Side-chain swaps in a minibinder against a Bacteroidales acyltransferase

The target was an acyltransferase from Bacteroidales: MGEHWTKASGVVIQNPQCIFFGCDVGIGKNTYFIPIVEHLGNKYSPKITVGDGTWIGIRNSFAAIHGITIGKNVLFAGYVHVTDHSHGYEDINMPISKQPLISKGPVIIEDECWLGFSCEILSGVHIGRHSIIAARAVVTKDVPPYSIVAGNPARIVKKYNFETNKWERN

The starting design was a 75-residue minibinder: GSGARVRYTFEFEVREPDGKTRKETIEVIVPEKDALYNKVLSQAFPQLAEQLKEKGIPPNSEVRNIRLLSKERLN

Structure prediction before any mutation:
């Protein structure tokens, strides 16, 4: 019998059949994976995919009704929230909590991105390769590859210029 | 050692939507060079998912209170 001890990770996974990890993926403490397969009688087939070599820091959350695809070698700082949906709100005659979930589509985070501390990635967003999301940014629109975005709502503040080989102000 | 393997045993609490809970365990064996807790944990979840599927665990079940019970070097 080997030596026994107990460590609590605080990681929470709903519907683990919906989650796919590549090789060499690290998961920080108190991170939540929340693929939702049923809500208010509606059924979903979510898929959360995390590519090889990706590091996920502490207290991140990933909530999906359609999909969140994370590429290879992505770096998540702590307290990052990624969601591909929100509560529906269009019907003023029904409490928001009782309206069906809505989504602008899946979230895609391509390879080699760096997601800064406490940023948020909202439904339908596609973040291009090797882009940087500044701390506390709220990303509501696609981010081109090799770009740095900041703010709420996030805006491009720098792009890599392949002719000059420099990160340049946008 | 470069050829040694390590057996990780994790305990998981599975909470079903109706409030029922159970504890599950899974063993993950990795080469010693790959024996980092955070990375080994991610390897446990696919095996756990398959185990829960075989047991017929209902949708929207939740895995929480993940604990490392033991780490044993194998020769």
């Amino acid at each position: 019998m080997g030596e026994h001890w107990t460590k609590a990770s605080g990681v929470v996974i709903q519907n683990p059949q919906c989650i796919f990890f590549g090789c060499d993926v690290g998961i920080g403490k108190n991170t939540y994976f929340i693929p939702i397969v049923e809500h208010l009688g509606n059924k979903y087939s979510p898929k959360i995919t995390v590519g090889d070599g990706t590091w996920i820091g502490i207290r991140n959350s990933f909530a999906a009704i359609h999909g969140i695809t994370i590429g290879k070698n992505v770096l998540f700082a702590g307290y990052v929230h990624v969601t591909d949906h929100s509560h529906g709100y269009e019907d003023i005659n029904m409490p928001i909590s009782k309206q069906p979930l809505i989504s602008k589509g899946p979230v895609i985070i391509e390879d080699e991105c760096w997601l800064g501390f406490s940023c948020e990635i909202l439904s339908g967003v596609h973040i291009g390769r090797h882009s940087i999301i500044a701390a506390r940014a709220v990303v509501t629109k696609d981010v081109p590859p090799y770009s740095i975005v900041a703010g709420n709502p996030a805006r491009i503040v720098k792009k890599y210029n392949f002719e000059t080989n420099k990160w340049e102000r946008n | 050692g470069s050829g040694a393997r390590v057996r990780y045993t994790f305990e998981f609490e599975v909470r079903e939507p109706d409030g029922k809970t159970r504890k599950e365990t899974i063993e993950v064996i990795v080469p010693e060079k790959d024996a980092l807790y955070n990375k080994v944990l991610s390897q446990a979840f696919p095996q756990l998912a398959e185990q829960l599927k075989e047991k017929g665990i209902p949708p929207n079940s939740e895995v929480r209170n993940i604990r490392l019970l033991s780490k044993e070097r194998l020769n």

All structures and binding effects described here were computed, and none has been checked by experiment.

The first variant carried N38Y. In the binder's helix, Asn38 had hydrogen-bonded to the backbone of target Ile27 and rested against that residue and Trp55. Predicted affinity fell. The variant could not be placed reliably on the target, so the cause was unclear, though a bulky ring may have been a poor substitute for a small amide.

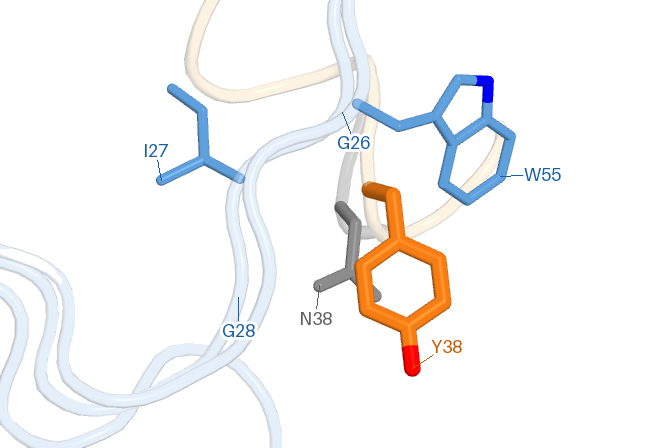
N38Y near target Ile27 and Trp55, with the old side chain in gray, the new one in orange and target residues in blue. The close-ups each come from a single predicted structure, whose polar contacts are dashed; some don't hold up in repeat predictions, and the text doesn't count them.

N38V and L52R together replaced the same asparagine and a helix leucine that only grazed target Pro16. This variant was predicted to bind far worse than the starting design. No dependable binding arrangement emerged. Valine's lack of a hydrogen-bonding side chain may have mattered, but its effect could not be separated from that of the arginine.

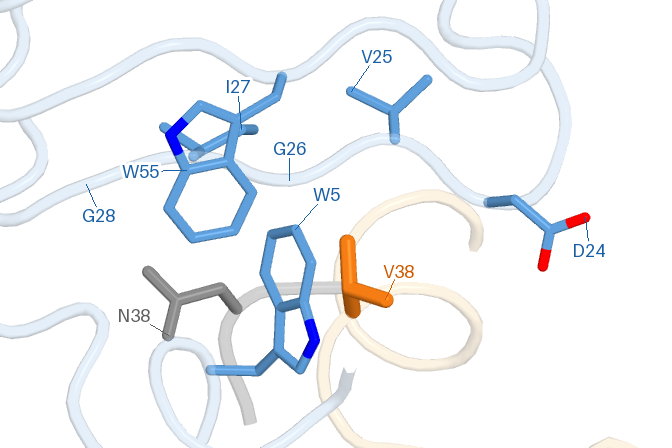
N38V, shown with target Val25, Ile27 and Trp55.

S42N and P46Q both altered the helix. Binder Ser42 had touched target Phe21, Val25 and Ile27 and hydrogen-bonded to the Val25 backbone, while binder Pro46 had no consistent partner. Predicted affinity rose sharply, and this became the best design so far. The binder shifted: Asn42 lay against target Phe20 and bonded to the Phe21 backbone, and Gln46 met target Gln17 and bonded to its backbone. Binder Leu41 also reached target Trp5, while binder Asn38 left target Trp55. The two amides probably suited the exposed backbone along this stretch, and removing proline may have steadied the helix, but neither swap could be credited alone.

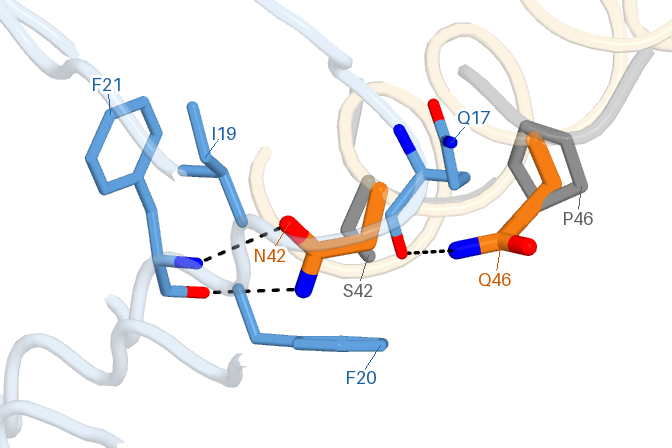
S42N and P46Q near target Gln17, Phe20 and Phe21, with the old binder laid onto the new pose.

On that new background, N60Y and R64M replaced a loop asparagine whose backbone bonded to target Gln14 and a strand arginine lying against target Val12. The pair was predicted to be very harmful. The modelled complex was too uncertain to show which swap was responsible, or why.

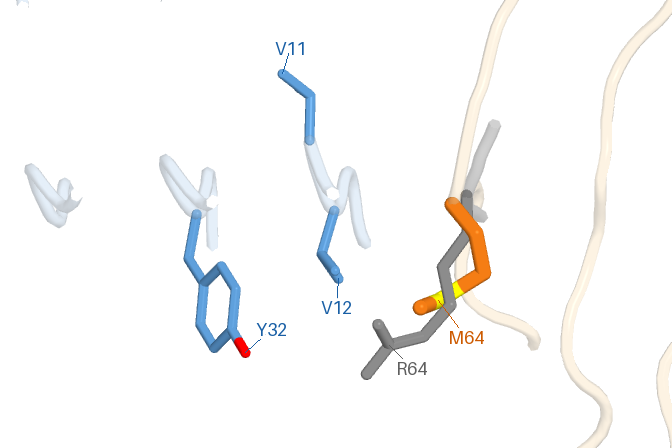
R64M beside target Val11, Val12 and Tyr32.

A49G removed the methyl group of a helix alanine that touched target Gln17. The variant was predicted to bind better, and the swap was carried forward with S42N and P46Q. Gly49 made only faint contact with target Pro16 and Gln17, while binder Gln46 gained contact with target Phe20. Glycine usually costs helix stability, but here the extra room may have let the helix settle against the target.

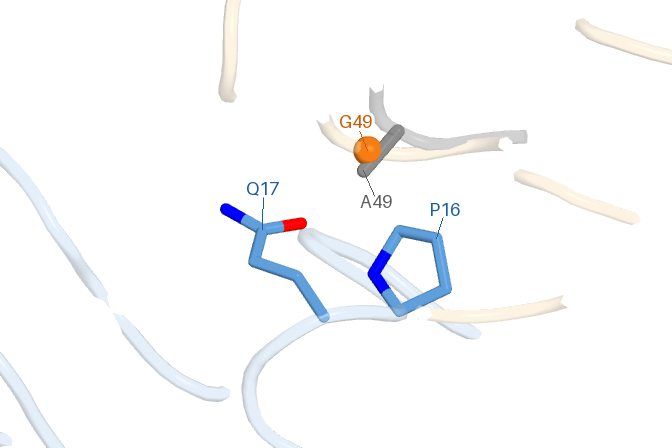
A49G next to target Pro16 and Gln17.

N42W and Q46M replaced the binder amides that bonded to the backbone of target Phe21 and Gln17. Predicted affinity dropped far below that of the best design so far, and the binder found no well-defined position. Losing both amides was a plausible cause, as was the bulk of tryptophan.

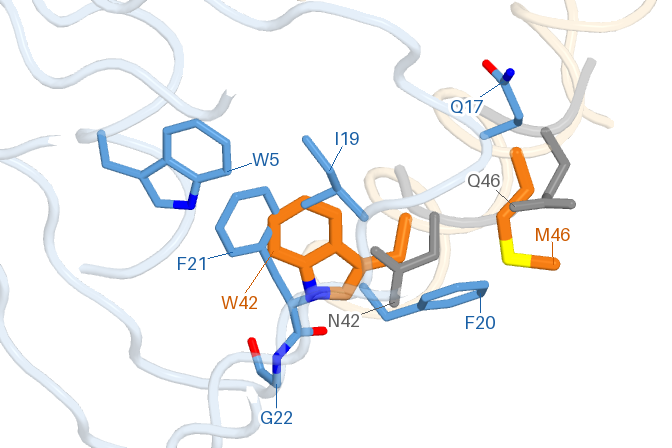
N42W and Q46M near target Gln17, Phe20 and Phe21, with the variant laid onto the earlier design's pose.

Another variant combined N42R with V63I. Binder Asn42 had engaged target Phe20 and Phe21, while Val63, in the binder's third strand, paired backbones with target Ile13 and touched both Ile13 and Pro16. It was predicted to bind much worse. Ile63 kept the backbone pairing, but Arg42 only leaned on target Phe20, and binder positions 38, 42 and 46 all lost their bonds to the target backbone. The long arginine may have unseated the helix, although a cost from isoleucine could not be excluded.

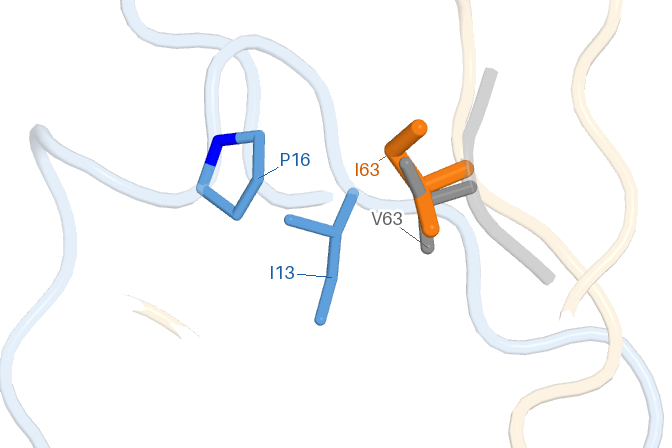
V63I with target Ile13 and Pro16.

N42E and Q46N put an acid where the binder bonded to target Phe21 and a shorter amide where it bonded to target Gln17. Predicted affinity fell steeply. In a shifted pose, Asn46 took over the bond to target Phe21, while Glu42 bonded to the backbone of target Asp24 and Val25, close to the negative charge of Asp24. Charge repulsion and the displaced helix probably outweighed the new bonds.

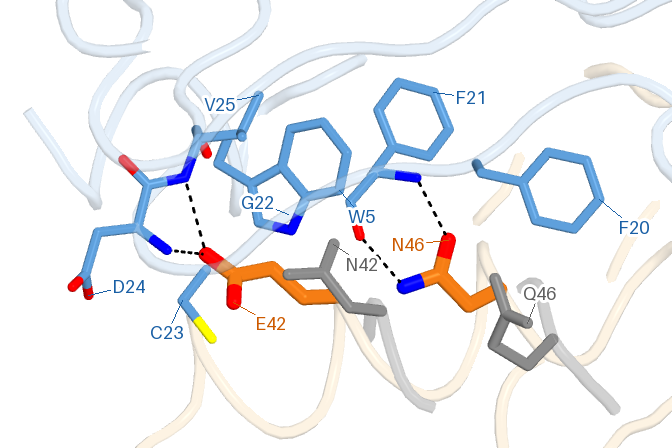
N42E and Q46N near target Phe21, Asp24 and Val25, with the old binder laid onto the new pose.

F45L came with Q46P. Phe45, in the binder's helix, had nestled among target Ile13, Pro16 and Phe21, and binder Gln46 had contacted target Gln17 and Phe20. The combination was predicted to be harmful. Leu45 no longer reached target Ile13, and Pro46 touched target Gln17 without a hydrogen bond. Either the thinner hydrophobic contact or the return of proline could have explained the loss.

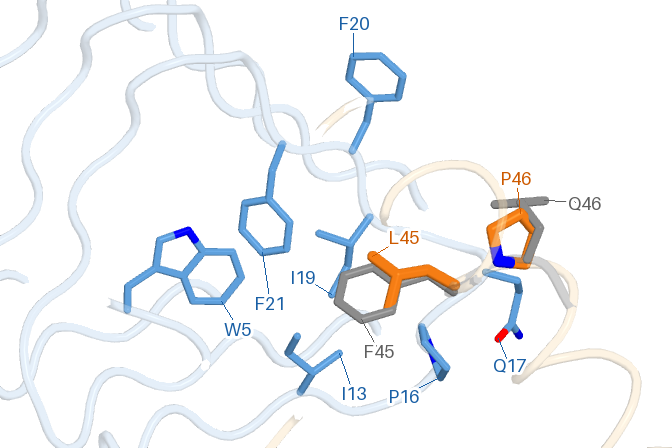
F45L and Q46P among target Ile13, Pro16, Gln17 and Phe21.

N42I alone replaced the asparagine that lay against target Phe20 and bonded to the Phe21 backbone. A large fall in predicted affinity followed. The binder moved, setting Ile42 against target Phe21, Val25 and Ile27, and binder Tyr37 and Asn38 lost their bonds to target Thr6 and Phe21, respectively. This single swap suggested that the short amide held the helix in a position that hydrophobic contact could not maintain.

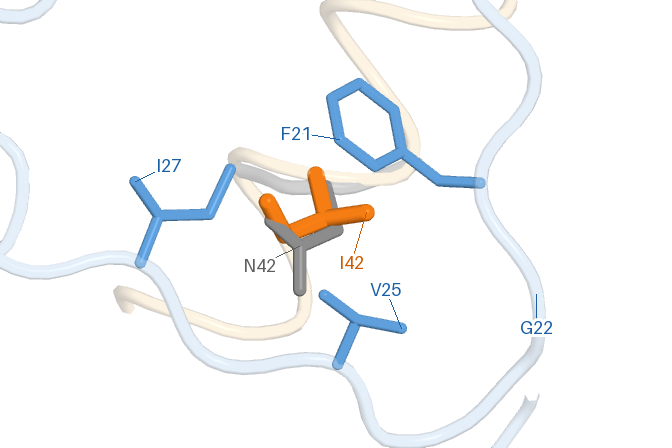
N42I near target Phe21, Val25 and Ile27, with the old binder laid onto the new pose.

N38H and F45I were tried together. By now binder Asn38 bonded to the backbone of target Phe21 and touched Gly22 and Cys23, while binder Phe45 covered target Ile13, Pro16 and Phe21. The variant was predicted to bind far worse. His38 kept its neighbours but lost the hydrogen bond, and Ile45 met only target Ile19 and Phe21. Weakening a polar and a hydrophobic anchor at once was the likely reason.

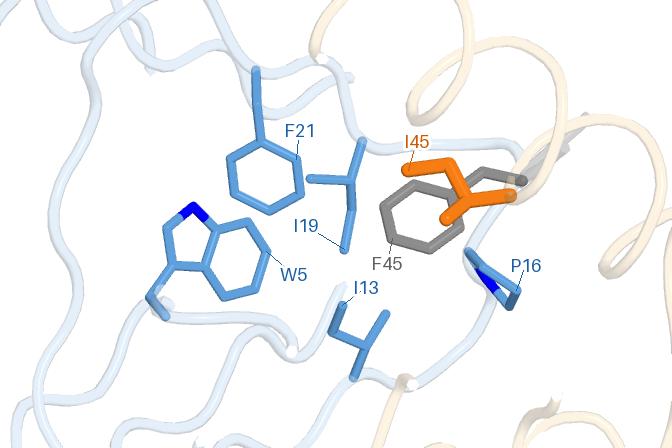
F45I with target Ile13, Pro16, Ile19 and Phe21.

R64Y exchanged the strand arginine resting on target Val12 for an aromatic residue. Predicted affinity was essentially unchanged, and the swap was not kept. Tyr64 only brushed target Val11 and Val12, which suggested that close contact here contributed little.

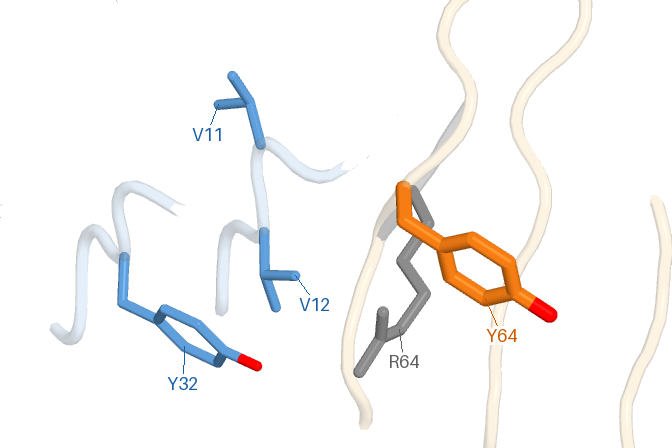
R64Y beside target Val11, Val12 and Tyr32.

V63A trimmed the strand valine that contacted target Ile13 and Pro16. It was predicted to be harmless, but was not carried forward. Ala63 lost the side-chain contacts yet kept its backbone bond to target Ile13, and the binder loop at Pro59 and Asn60 rearranged its contacts. Backbone pairing seemed to matter more here than the valine side chain.

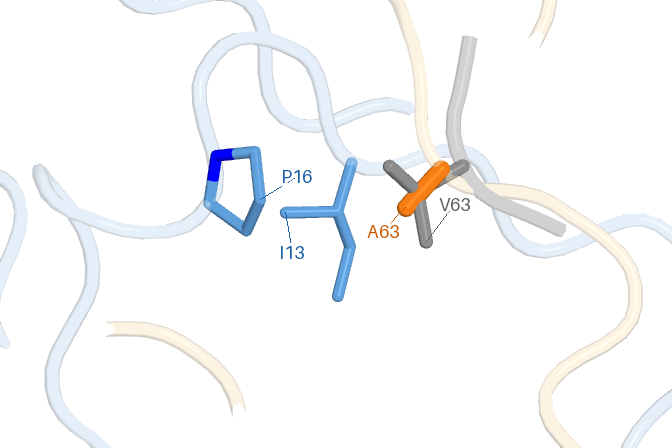
V63A with target Ile13 and Pro16.

E62Q neutralised a strand glutamate lying against target Val12. The variant was predicted to bind about as well as the best design so far, which stayed in place. Gln62 made the same contact, so the charge was probably unimportant.

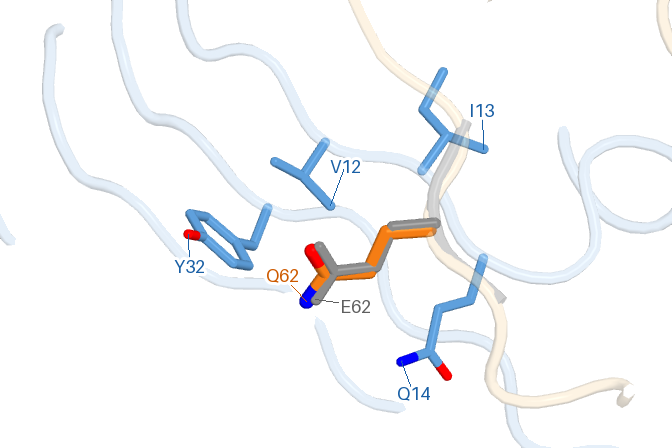
E62Q near target Val12, Gln14 and Tyr32.

L41Y enlarged the helix residue that sat against target Trp5. Predicted affinity went down. Tyr41 touched both Trp5 and Thr6 of the target, and contacts changed at binder Pro59 and Asn60. Much the same loop changes had been predicted to be harmless with V63A, so the contacts did not explain this result.

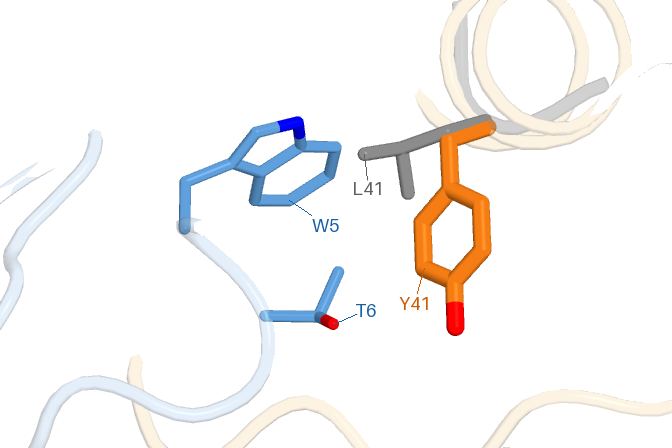
L41Y beside target Trp5 and Thr6.

V63Y and I66K replaced the valine facing target Ile13 and Pro16 and a loop isoleucine resting on target Trp5 and Thr6. Together they were predicted to be strongly harmful. The binder's placement became uncertain, leaving crowding by the tyrosine and a charge beside the target's tryptophan as possible causes.

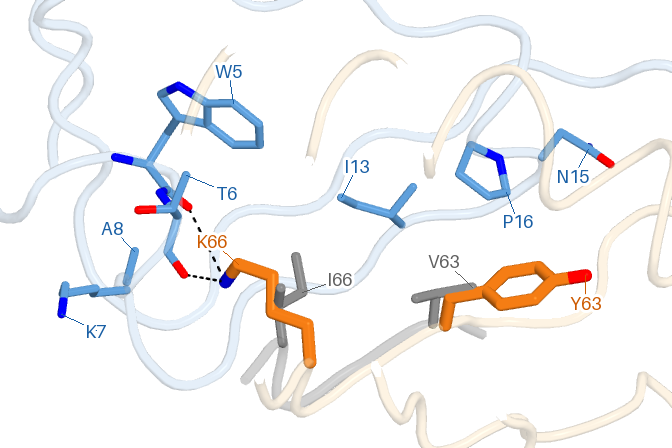
V63Y and I66K near target Trp5, Thr6, Ile13 and Pro16.

I66K was then made by itself, again replacing the isoleucine on target Trp5 and Thr6. It was predicted to bind worse than the best design so far, though the loss was smaller than with the pair. Lys66 kept only the contact with target Trp5, and binder Tyr37 lost its bond to target Thr6. A branched hydrophobic side chain apparently fitted better, and the comparison implied that V63Y had added harm in the double swap.

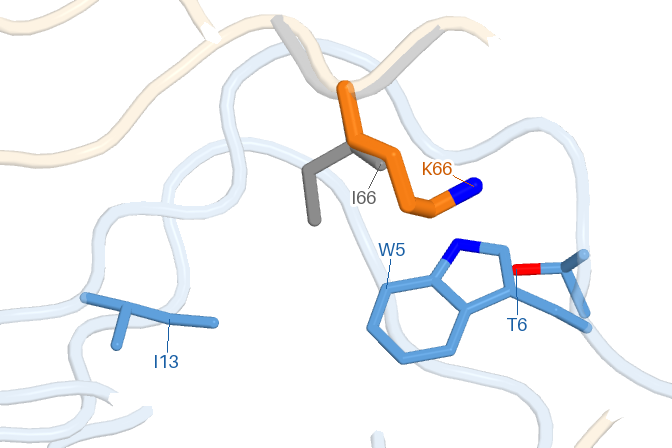
I66K with target Trp5, Thr6 and Ile13.

N42G and F45V put smaller residues at two helix positions. Binder Asn42 had rested on target Phe20 and bonded to the Phe21 backbone, and binder Phe45 had touched target Ile13, Pro16 and Phe21. Predicted affinity fell far below that of the best design so far, and neither swap was kept. The modelled complex was too unreliable to reveal new contacts. Glycine has no side chain to bond with and valine covers less surface than phenylalanine, so either swap, or both, may have caused the loss.

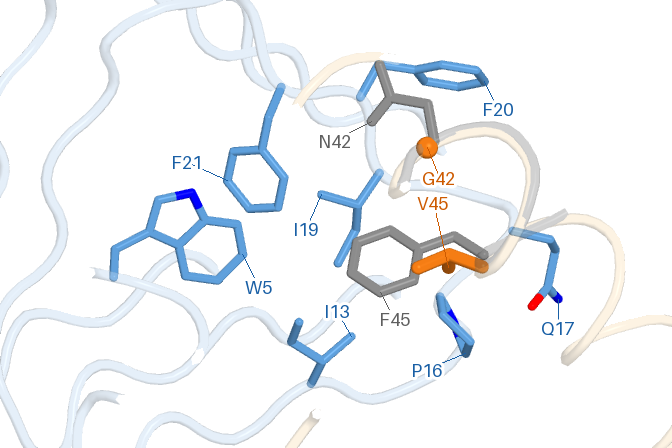
F45V and N42G near target Ile13, Pro16, Phe20 and Phe21, with the variant laid onto the earlier design's pose.

The best design overall carried S42N, P46Q and A49G, had a confidently modelled interface, and was predicted to bind far better than the start: GSGARVRYTFEFEVREPDGKTRKETIEVIVPEKDALYNKVLNQAFQQLGEQLKEKGIPPNSEVRNIRLLSKERLN

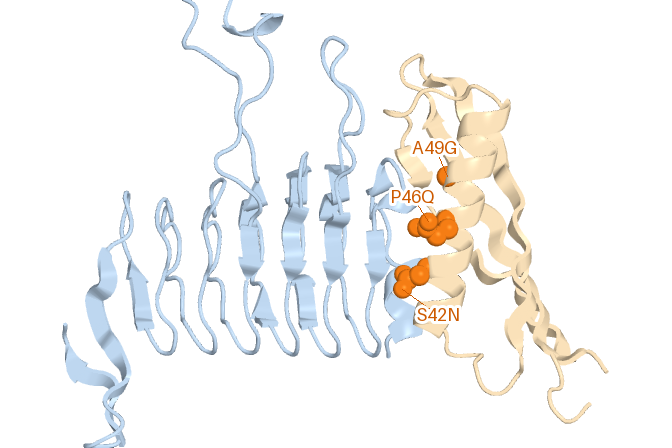
The whole final complex, with the target in pale blue, the binder in pale orange and side chains that differ from the start as orange spheres.

Against this target, the predictions favored a binder helix that offered neutral amides to the target's backbone: Asn38 and Asn42 to target Phe21, and Gln46 to target Gln17. The evidence was clearest for Asn42, since every variant that replaced it fared far worse, including a single swap. The predictions also favored hydrophobic support, with binder Phe45 spanning target Ile13, Pro16 and Phe21, and binder Leu41 and Ile66 against target Trp5. Phe45 and Gln46 were only ever changed alongside other residues, so their individual importance was less certain. At binder position 49, glycine was preferred to alanine.

The binder's third strand was more forgiving, accepting Gln62, Tyr64 or an Ala63 that preserved the backbone pairing with target Ile13. The predictions argued against tyrosine at binder position 41, lysine at 66 and probably a large ring at 38 or 63, and most consistently against giving up the short amide at 42.